# Replacements in a minibinder against a YolD-like protein

The starting design is a helical minibinder of 84 residues that lays its third and fourth helices against a YolD-like family protein from Bacillaceae. Structures and outcomes here all come from computational prediction, and nothing is measured in a lab.

Target sequence: MAIRDRGKIKWAAAYLQPEQAKMQRDLWLDTERIRKPIIDEHQAEEFDLRIIYSMEYNHSVKLTVWDDGFIHDINGRVHYVDPITHKLHIEVKPGEFERVAFDSVVGVKVVD

Starting binder sequence: QSRREKLRERLEAAAEEIVEELERRGNYRVAARFERWLNEDGNLDSFVDFMLEDHPGLSDERLLKGLVAFLAWFARNLIKLAAQ

Folding the sequences together gives this model.
Amino acid sequence: MAIRDRGKIKWAAAYLQPEQAKMQRDLWLDTERIRKPIIDEHQAEEFDLRIIYSMEYNHSVKLTVWDDGFIHDINGRVHYVDPITHKLHIEVKPGEFERVAFDSVVGVKVVD
Amino acid sequence: QSRREKLRERLEAAAEEIVEELERRGNYRVAARFERWLNEDGNLDSFVDFMLEDHPGLSDERLLKGLVAFLAWFARNLIKLAAQ
Repeated sequence: MAIRDRGKIKWAAAYLQPEQAKMQRDLWLDTERIRKPIIDEHQAEEFDLRIIYSMEYNHSVKLTVWDDGFIHDINGRVHYVDPITHKLHIEVKPGEFERVAFDSVVGVKVVD
Repeated sequence: QSRREKLRERLEAAAEEIVEELERRGNYRVAARFERWLNEDGNLDSFVDFMLEDHPGLSDERLLKGLVAFLAWFARNLIKLAAQ
């Protein structure tokens, strides 16, 4: 029976240590998360205009993307916009594309 | 004639209709900007290619509708840019 297994309790604690470490990292990451910035209709229109301008003149853009509480940048050229999935297709390096959901974009800056 | 080529031809025809409508409304500068973008090497072809790759199960009519919606969106925003 497991009742007299006090060494097994030690091994259970050692066994839980990797899961406990993961839980502690997850809790710490939760304290760093931010809410999604609110993008009003005017800002959304400005993003569209900047995206179209960049596509017309083949300029690079810097996209500020919110993903599950964290902000990061994606830099590249907008290749096209998929109207079915509502995703931007960004060429981040020659021949390498990333797909970015429009709803995740919280900033657009034309670069060049 | 391949599926890709048929879609490309139908999309180009729709794009030409958009250019003609812009010209009928007197938006000659916007029509020229849109037409220039349409004629840049590979723009329409790449758009068709990616739509076919990303949506292999959609009918030609649904793909064409999406492709035309993108062109209309592009043209509308060119009008907005010109108004600034």

Binder helix 3 covers the target strands around Tyr80. Helix 4 runs from the target's Pro83 loop along a target helix bearing Leu49, Ile52 and Met55, while arginines on helix 2 pair with target Glu56.

Each variant is compared with the parent, the best design up to that point. Residues are the binder's unless marked as the target's.

## p.Phe47Trp, p.Phe74Trp, p.Asn77Tyr, p.Leu78Asn

Phe47 rests on target Tyr80 and Pro83, while Phe74, Asn77 and Leu78 surround target Ile52. The variant ranks far worse and is dropped. It has no reliable pose, but three enlarged side chains may crowd the interface while Asn78 removes nonpolar surface.

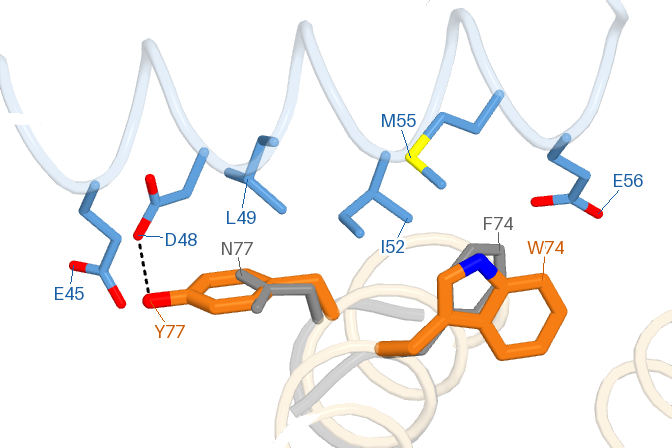
p.Asn77Tyr and p.Phe74Trp near target Leu49, Ile52 and Met55, with old side chains gray, new ones orange and target residues blue. These views use one predicted model apiece and draw its polar contacts as dashes; a bond that most other predictions lack is treated as absent in the text.

## p.Phe47Gln, p.Gly66Ala

Phe47 lies against target Tyr80 and Pro83, and Gly66 just grazes that proline. This pair ranks far better and becomes the parent. Gln47 keeps target Tyr80 and hydrogen-bonds to the backbone of target His79, while Ala66 meets target Ile84. The added methyl plausibly fills a small nonpolar gap and steadies helix 4, though neither replacement can be credited alone.

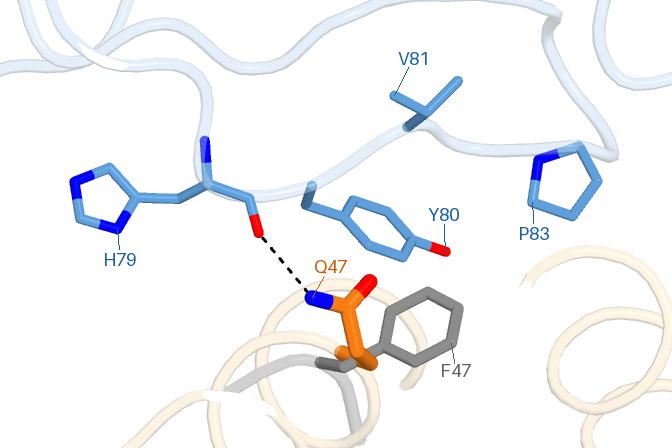
p.Phe47Gln beside target His79, Tyr80 and Pro83.

## p.Glu53Gln, p.His55Arg, p.Ala66Val, p.Leu67Val

His55 hydrogen-bonds to target Asp82 and, like Ala66, touches target Ile84. Glu53 and Leu67 brush target Arg99 and Tyr80, respectively. The result ranks far worse, so the parent stays. No dependable pose emerges; a long arginine and branched valines may fit poorly around the target loop.

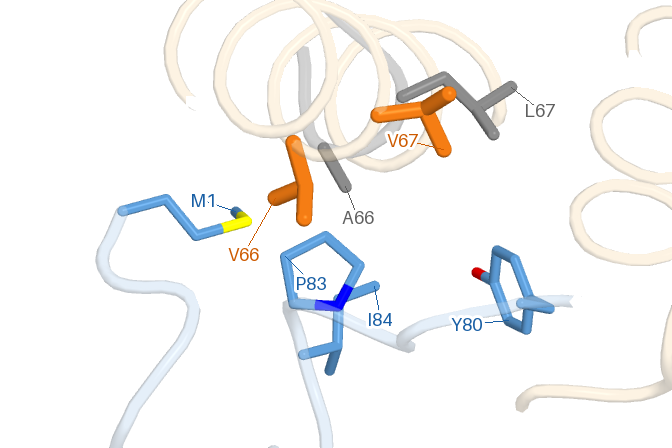
p.Ala66Val and p.Leu67Val laid onto the parent's pose, near target Tyr80, Pro83 and Ile84.

## p.Arg36Lys, p.Ala69Ser

Arg36 only skims target Glu56 in this parent, and Ala69 has no lasting partner. The ranking is essentially unchanged, and neither replacement is kept. Lys36 makes no stable contact and Ser69 just reaches target Pro83, suggesting that these peripheral sites tolerate mild changes.

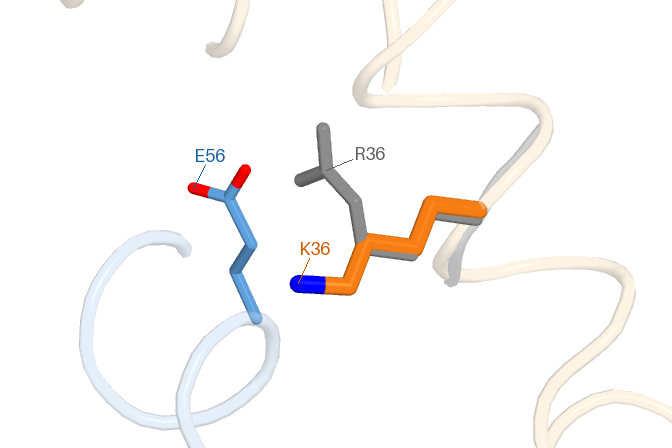
p.Arg36Lys near target Glu56.

## p.Gln47Tyr, p.Asp54Ser, p.Ala66Phe, p.Trp73Ile

Gln47 bonds to the target backbone, Asp54 pairs with target Arg99 and His89, and Ala66 touches target Ile84. Trp73 sits among target Asp48, Ile52, Val81 and Phe102. Ranking far worse, the variant is discarded. The binder sits differently: Tyr47 and Ser54 disengage, Ile73 loses target Val81, and Phe66 lands on target Ile52, Met55 and Glu56. The original placement may have no room for a ring at 66.

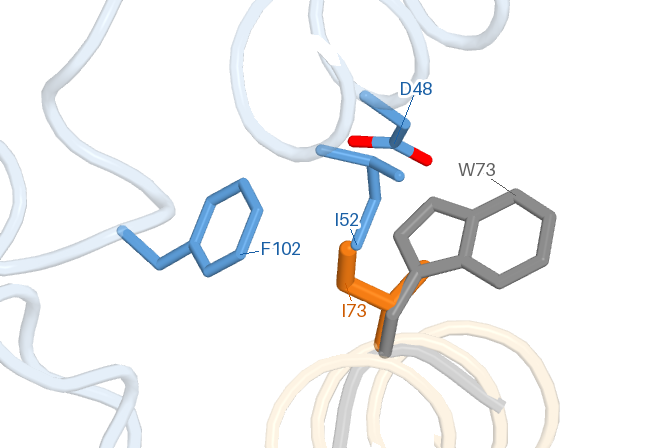
p.Trp73Ile near target Asp48, Ile52 and Phe102, with the parent laid onto the new pose.

## p.Met51Gln, p.Phe70His

Met51 covers target Tyr80, Pro83 and Ile84, and Phe70 spans target Met55 and Val81. Together the replacements rank far worse and are rejected. The binder cannot be placed with confidence. Histidine may be too polar for the hydrophobic patch between the target's helix and strand, although Gln51 could contribute.

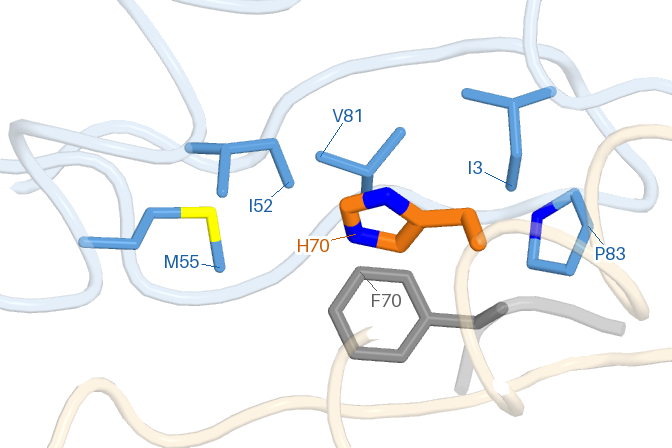
p.Phe70His laid onto the parent's pose, near target Met55, Val81 and Pro83.

## p.Phe50Ile, p.Phe70Ser, p.Leu81Val, p.Gln84Tyr

Phe50 contacts target Tyr80, His89 and Phe97; Phe70, target Met55 and Val81; and Leu81, target Leu49, Ile52 and Tyr53. Gln84 hardly reaches the target. This set ranks worse and is not kept. Ile50 retains only target Tyr80, Val81 loses target Tyr53, and Tyr84 stays free. Ser70 bonds to the backbone of target Val81 but leaves target Met55. New hydrogen bonds apparently fail to repay the lost hydrophobic coverage.

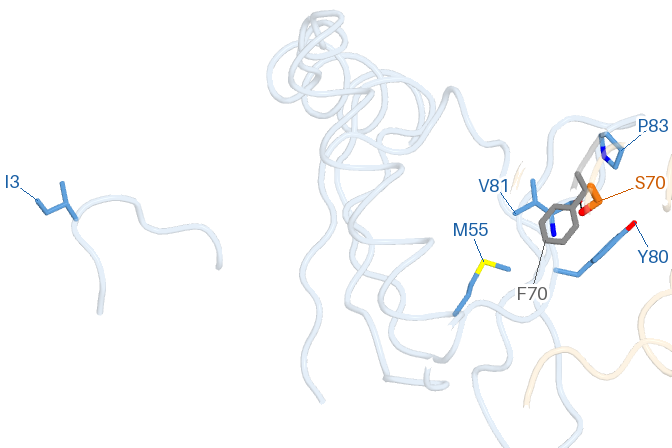
p.Phe70Ser among target Met55, Tyr80, Val81 and Pro83.

## p.Ser46His, p.Phe50Ile, p.Ala66Val, p.Trp73Phe

Ser46 grazes target His79, Phe50 lies on the target strands, Ala66 meets target Ile84, and Trp73 reaches from the target helix to target Val81. The variant ranks worse, leaving the parent in place. His46 leans on target His79 and Val66 adds target Pro83, but Ile50 loses target Phe97 and Phe73 loses target Val81 and Phe102. The smaller side chains at 50 and 73 probably lack the reach these sites need.

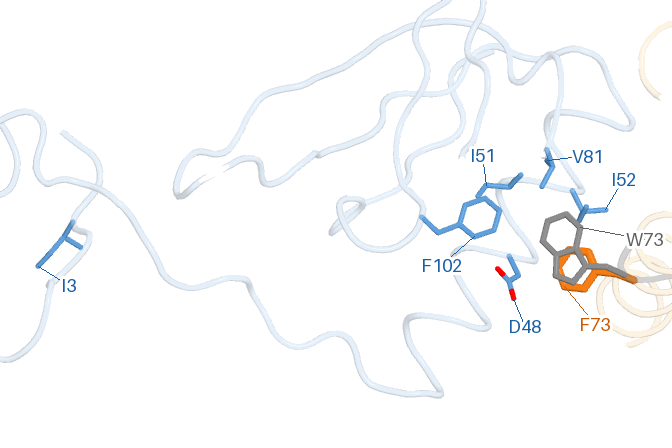
p.Trp73Phe among target Asp48, Ile52, Val81 and Phe102.

## p.Leu67Ile, p.Phe74Tyr, p.Asn77Tyr, p.Gln84Leu

Phe74 rests on target Ile52 and Met55, and Asn77 on target Leu49 and Ile52; Leu67 and Gln84 make only glancing contact. The combination ranks worse and is set aside. Tyr74 keeps the same partners, Tyr77 hydrogen-bonds to target Asp48, and Ile67 and Leu84 add little. Elsewhere, Phe50 loses target Phe97 and Trp73 loses target Val81, so the extra bulk may nudge the binder off its seat.

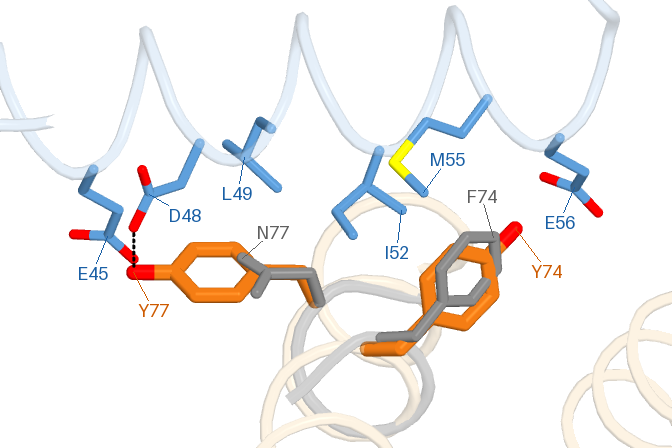
p.Asn77Tyr and p.Phe74Tyr along target Asp48, Leu49, Ile52 and Met55.

## p.Lys6Arg, p.Glu40Arg, p.Met51Glu, p.Leu64Glu

Of the old residues, only Met51 steadily touches the target, at its Tyr80, Pro83 and Ile84. This variant ranks better, and all four replacements pass into the new parent. Arg40 hydrogen-bonds to the backbone of target Met55 and Glu56. Glu51 bonds to target Tyr80, despite lying near the negative target Asp82, while Arg6 and Glu64 remain unengaged. The new bonds and a positive charge near target Glu56 may explain the gain, but their effects are not separated.

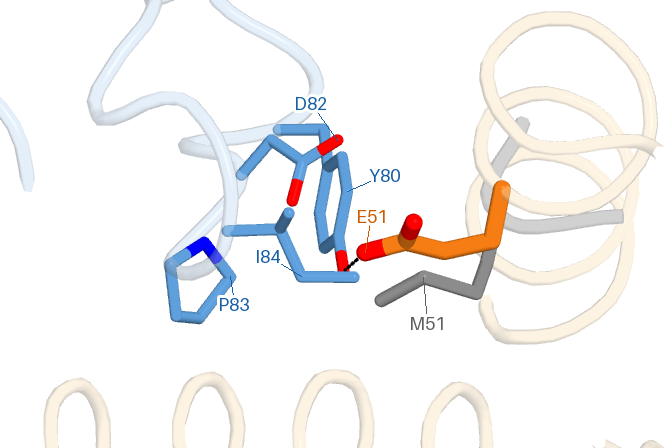
p.Met51Glu beside target Tyr80, Asp82, Pro83 and Ile84.

## p.Phe50Ser, p.His55Asn, p.Leu67Ala, p.Asn77Leu

Phe50 nestles among target His79, Tyr80, His89 and Phe97, and His55 bonds to target Asp82. Leu67 touches target Tyr80, and Asn77 target Leu49 and Ile52. The design ranks far worse and goes no further. Its placement is uncertain; shrinking Phe50 and Leu67 probably strips packing from around target Tyr80.

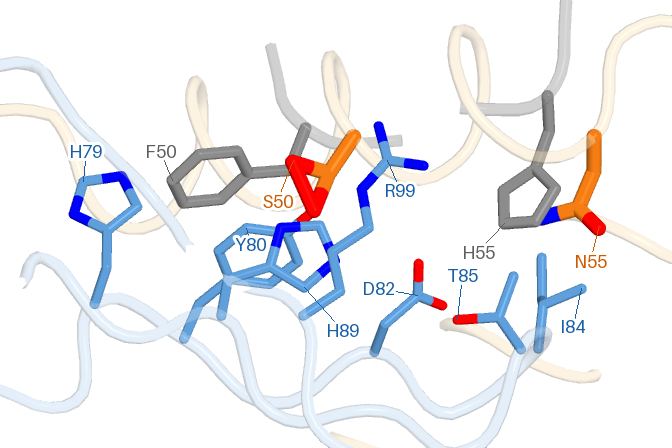
p.Phe50Ser and p.His55Asn near target His79, Tyr80, Asp82 and His89.

## p.Asp41Pro, p.Gln47Pro

Asp41 has no regular target partner, whereas Gln47 touches target Tyr80 and bonds to the backbone of target His79. The variant ranks about level with the parent, which is retained. Pro41 stays clear of the target, and Pro47 keeps target Tyr80 without the hydrogen bond. That bond therefore looks dispensable, and the earlier gain may owe more to Ala66 or to removing the ring of Phe47.

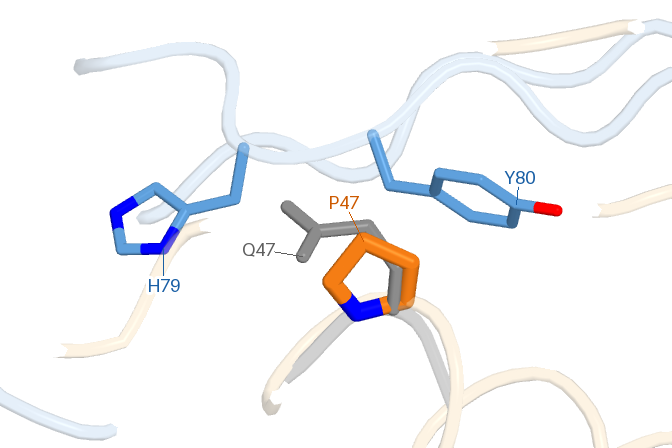
p.Gln47Pro beside target His79 and Tyr80.

## p.Trp37Arg, p.Glu51Met, p.Arg62Glu, p.Val68Thr

Glu51 bonds to target Tyr80, Trp37 brushes target Met55 and Glu56, Arg62 skims target Ile84, and Val68 has no steady contact. These replacements rank far worse and are dropped. Arg37 gains bonds to the target backbone, Met51 touches target Tyr80 and Ile84 without a bond, and Glu62 and Thr68 are unengaged. Leu58 loses target Ile84 and Ala66 loses target Pro83, which suggests a poorer fit on that loop.

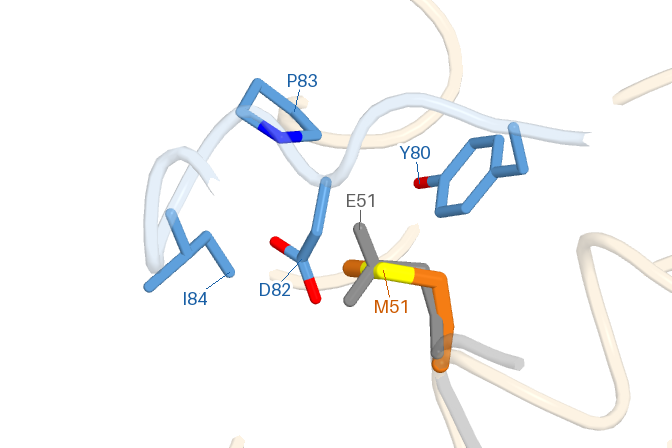
p.Glu51Met near target Tyr80, Asp82 and Ile84.

## p.Ala66Leu, p.Phe70Tyr

Ala66 fits against target Pro83 and Ile84, and Phe70 against target Met55, Tyr80 and Pro83. With both enlarged, the design ranks far worse, and the parent stands. Leu66 keeps its partners, but Tyr70 trades target Met55 and Pro83 for target Val81, and helix 3 loses contacts with target His79. Added bulk may wedge the surfaces apart, and the hydroxyl may suit this nonpolar patch poorly.

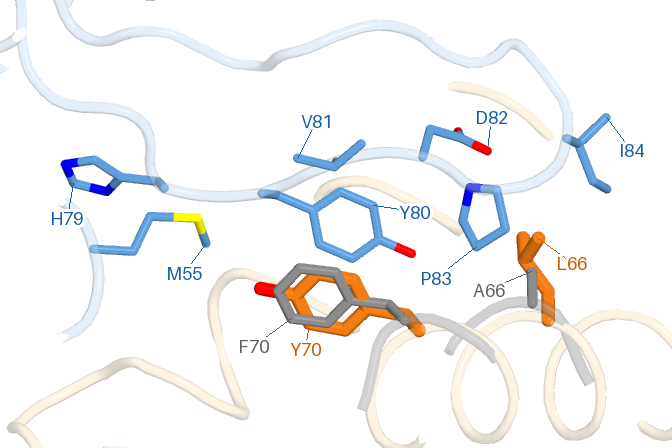
p.Phe70Tyr and p.Ala66Leu near target Met55, Tyr80, Val81, Pro83 and Ile84.

## p.Glu51Tyr, p.Ala69Lys

Glu51 bonds to target Tyr80 close to target Asp82, and Ala69 touches target Pro83. The pair ranks worse and is not adopted. Tyr51 lies across target Tyr80, Asp82 and Pro83 without the bond, and Lys69 still meets the proline. Leu58 and Ala66 lose loop contacts, and Glu53 its salt bridge to target Arg99. Crowding seems to outweigh any relief of charge repulsion.

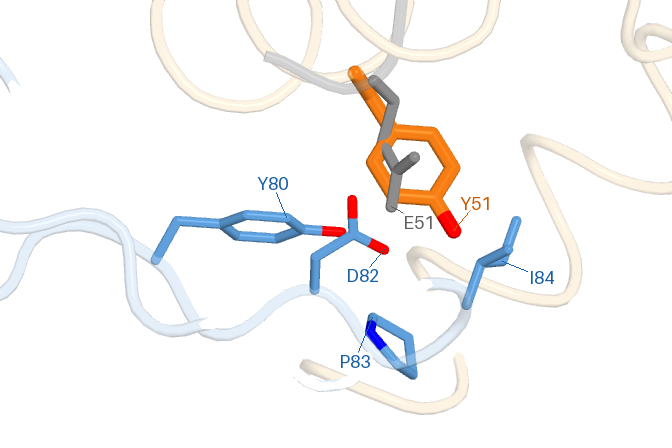
p.Glu51Tyr beside target Tyr80, Asp82 and Pro83.

## p.Trp37Ile, p.Ala66Phe, p.Trp73His, p.Leu78Arg

Trp73 bonds to target Asp48 and covers target Ile52, Met55 and Val81. Ala66 meets the target loop, Leu78 touches target Ile52 and Glu56, and Trp37 makes only light contact. The variant ranks far worse and is abandoned. No trustworthy pose shows why, but bulk at 66 and lost hydrophobic surface at 73 and 78 are plausible causes.

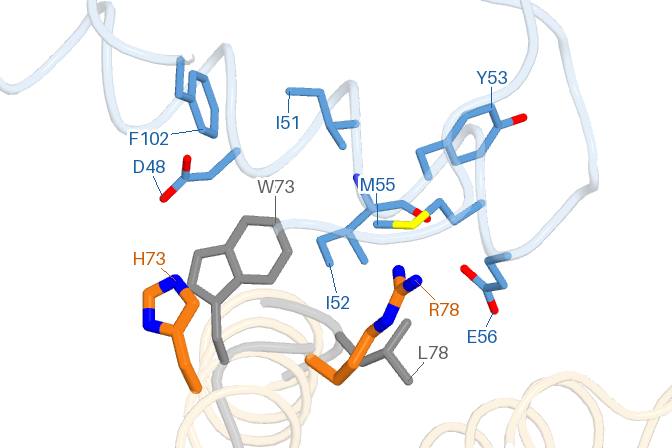
p.Trp73His and p.Leu78Arg laid onto the parent's pose, near target Asp48, Ile52, Met55 and Glu56.

## p.Leu78Lys, p.Leu81Ile

Leu78 lies on target Ile52 and Glu56, and Leu81 on target Leu49, Ile52 and Tyr53. Replacing them gives a design that ranks far worse, so both leucines stay. Lys78 forms a salt bridge with target Glu56 but leaves target Ile52, while Ile81 loses target Tyr53. A surface ion pair is probably a poor exchange for nonpolar packing on this helix.

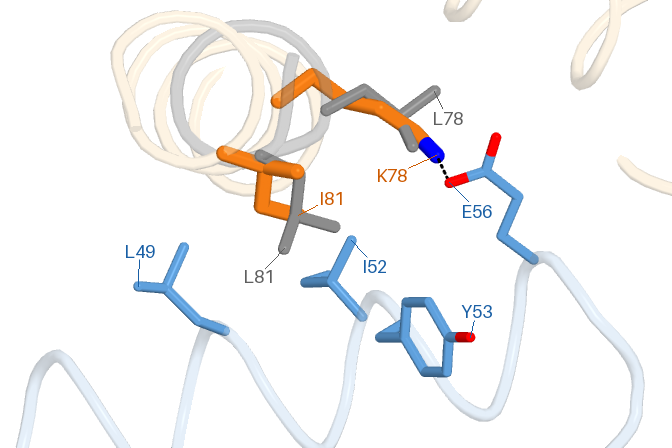
p.Leu81Ile and p.Leu78Lys along target Leu49, Ile52, Tyr53 and Glu56.

## p.Arg33Leu, p.Trp73Ser, p.Phe74Ala, p.Asn77Ile

Arg33 forms a salt bridge with target Glu56, while Trp73, Phe74 and Asn77 enclose target Ile52. This variant ranks far worse and is not carried forward. It yields no convincing pose, likely because two large aromatic side chains and a charge pair disappear together.

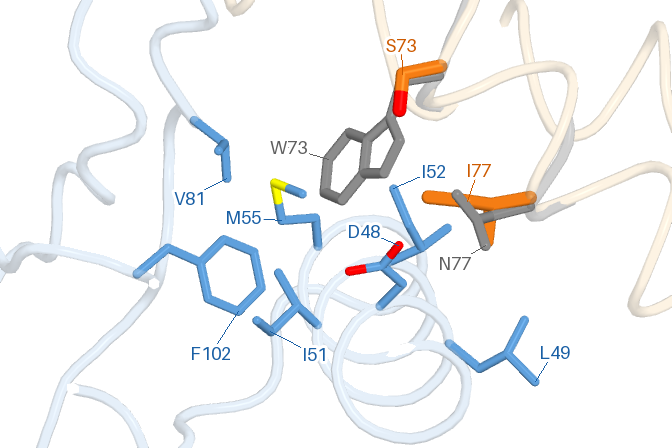
p.Trp73Ser and p.Asn77Ile laid onto the parent's pose, near target Asp48, Leu49, Ile52 and Met55.

## The final design and what the target wants

The best design overall carries p.Lys6Arg, p.Glu40Arg, p.Phe47Gln, p.Met51Glu, p.Leu64Glu and p.Gly66Ala. It ranks far better than the start, and its interface is predicted with confidence.

Final binder sequence: QSRRERLRERLEAAAEEIVEELERRGNYRVAARFERWLNRDGNLDSQVDFELEDHPGLSDERLEKALVAFLAWFARNLIKLAAQ

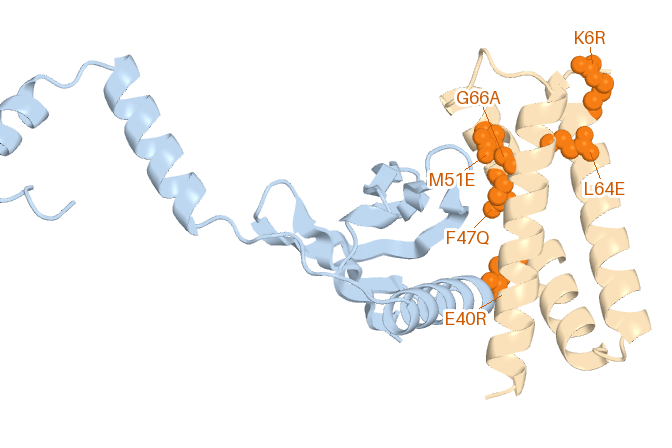
The final complex, with the target pale blue, the binder pale orange and side chains that differ from the start as orange spheres.

The predictions favor a hydrophobic core: Phe50 on the target's aromatic strand surface, Phe70 between target Met55 and Pro83, and Trp73, Phe74, Leu78 and Leu81 around target Ile52. Beside the target's Pro83 and Ile84 they favor a small alanine at 66, and at 47 glutamine or proline over an aromatic ring.

Around that core, the favored design is polar. Arg33, Arg36 and Arg40 face target Glu56 and the adjoining backbone, Glu51 bonds to target Tyr80, Glu53 and Asp54 pair with target Arg99, and His55 bonds to target Asp82.

Because every variant combines replacements, these preferences are inferences. The predictions argue against shrinking the core aromatics or making them polar, putting anything larger than alanine at 66, adding bulk at 77, and giving up hydrophobic packing for an extra hydrogen bond or salt bridge.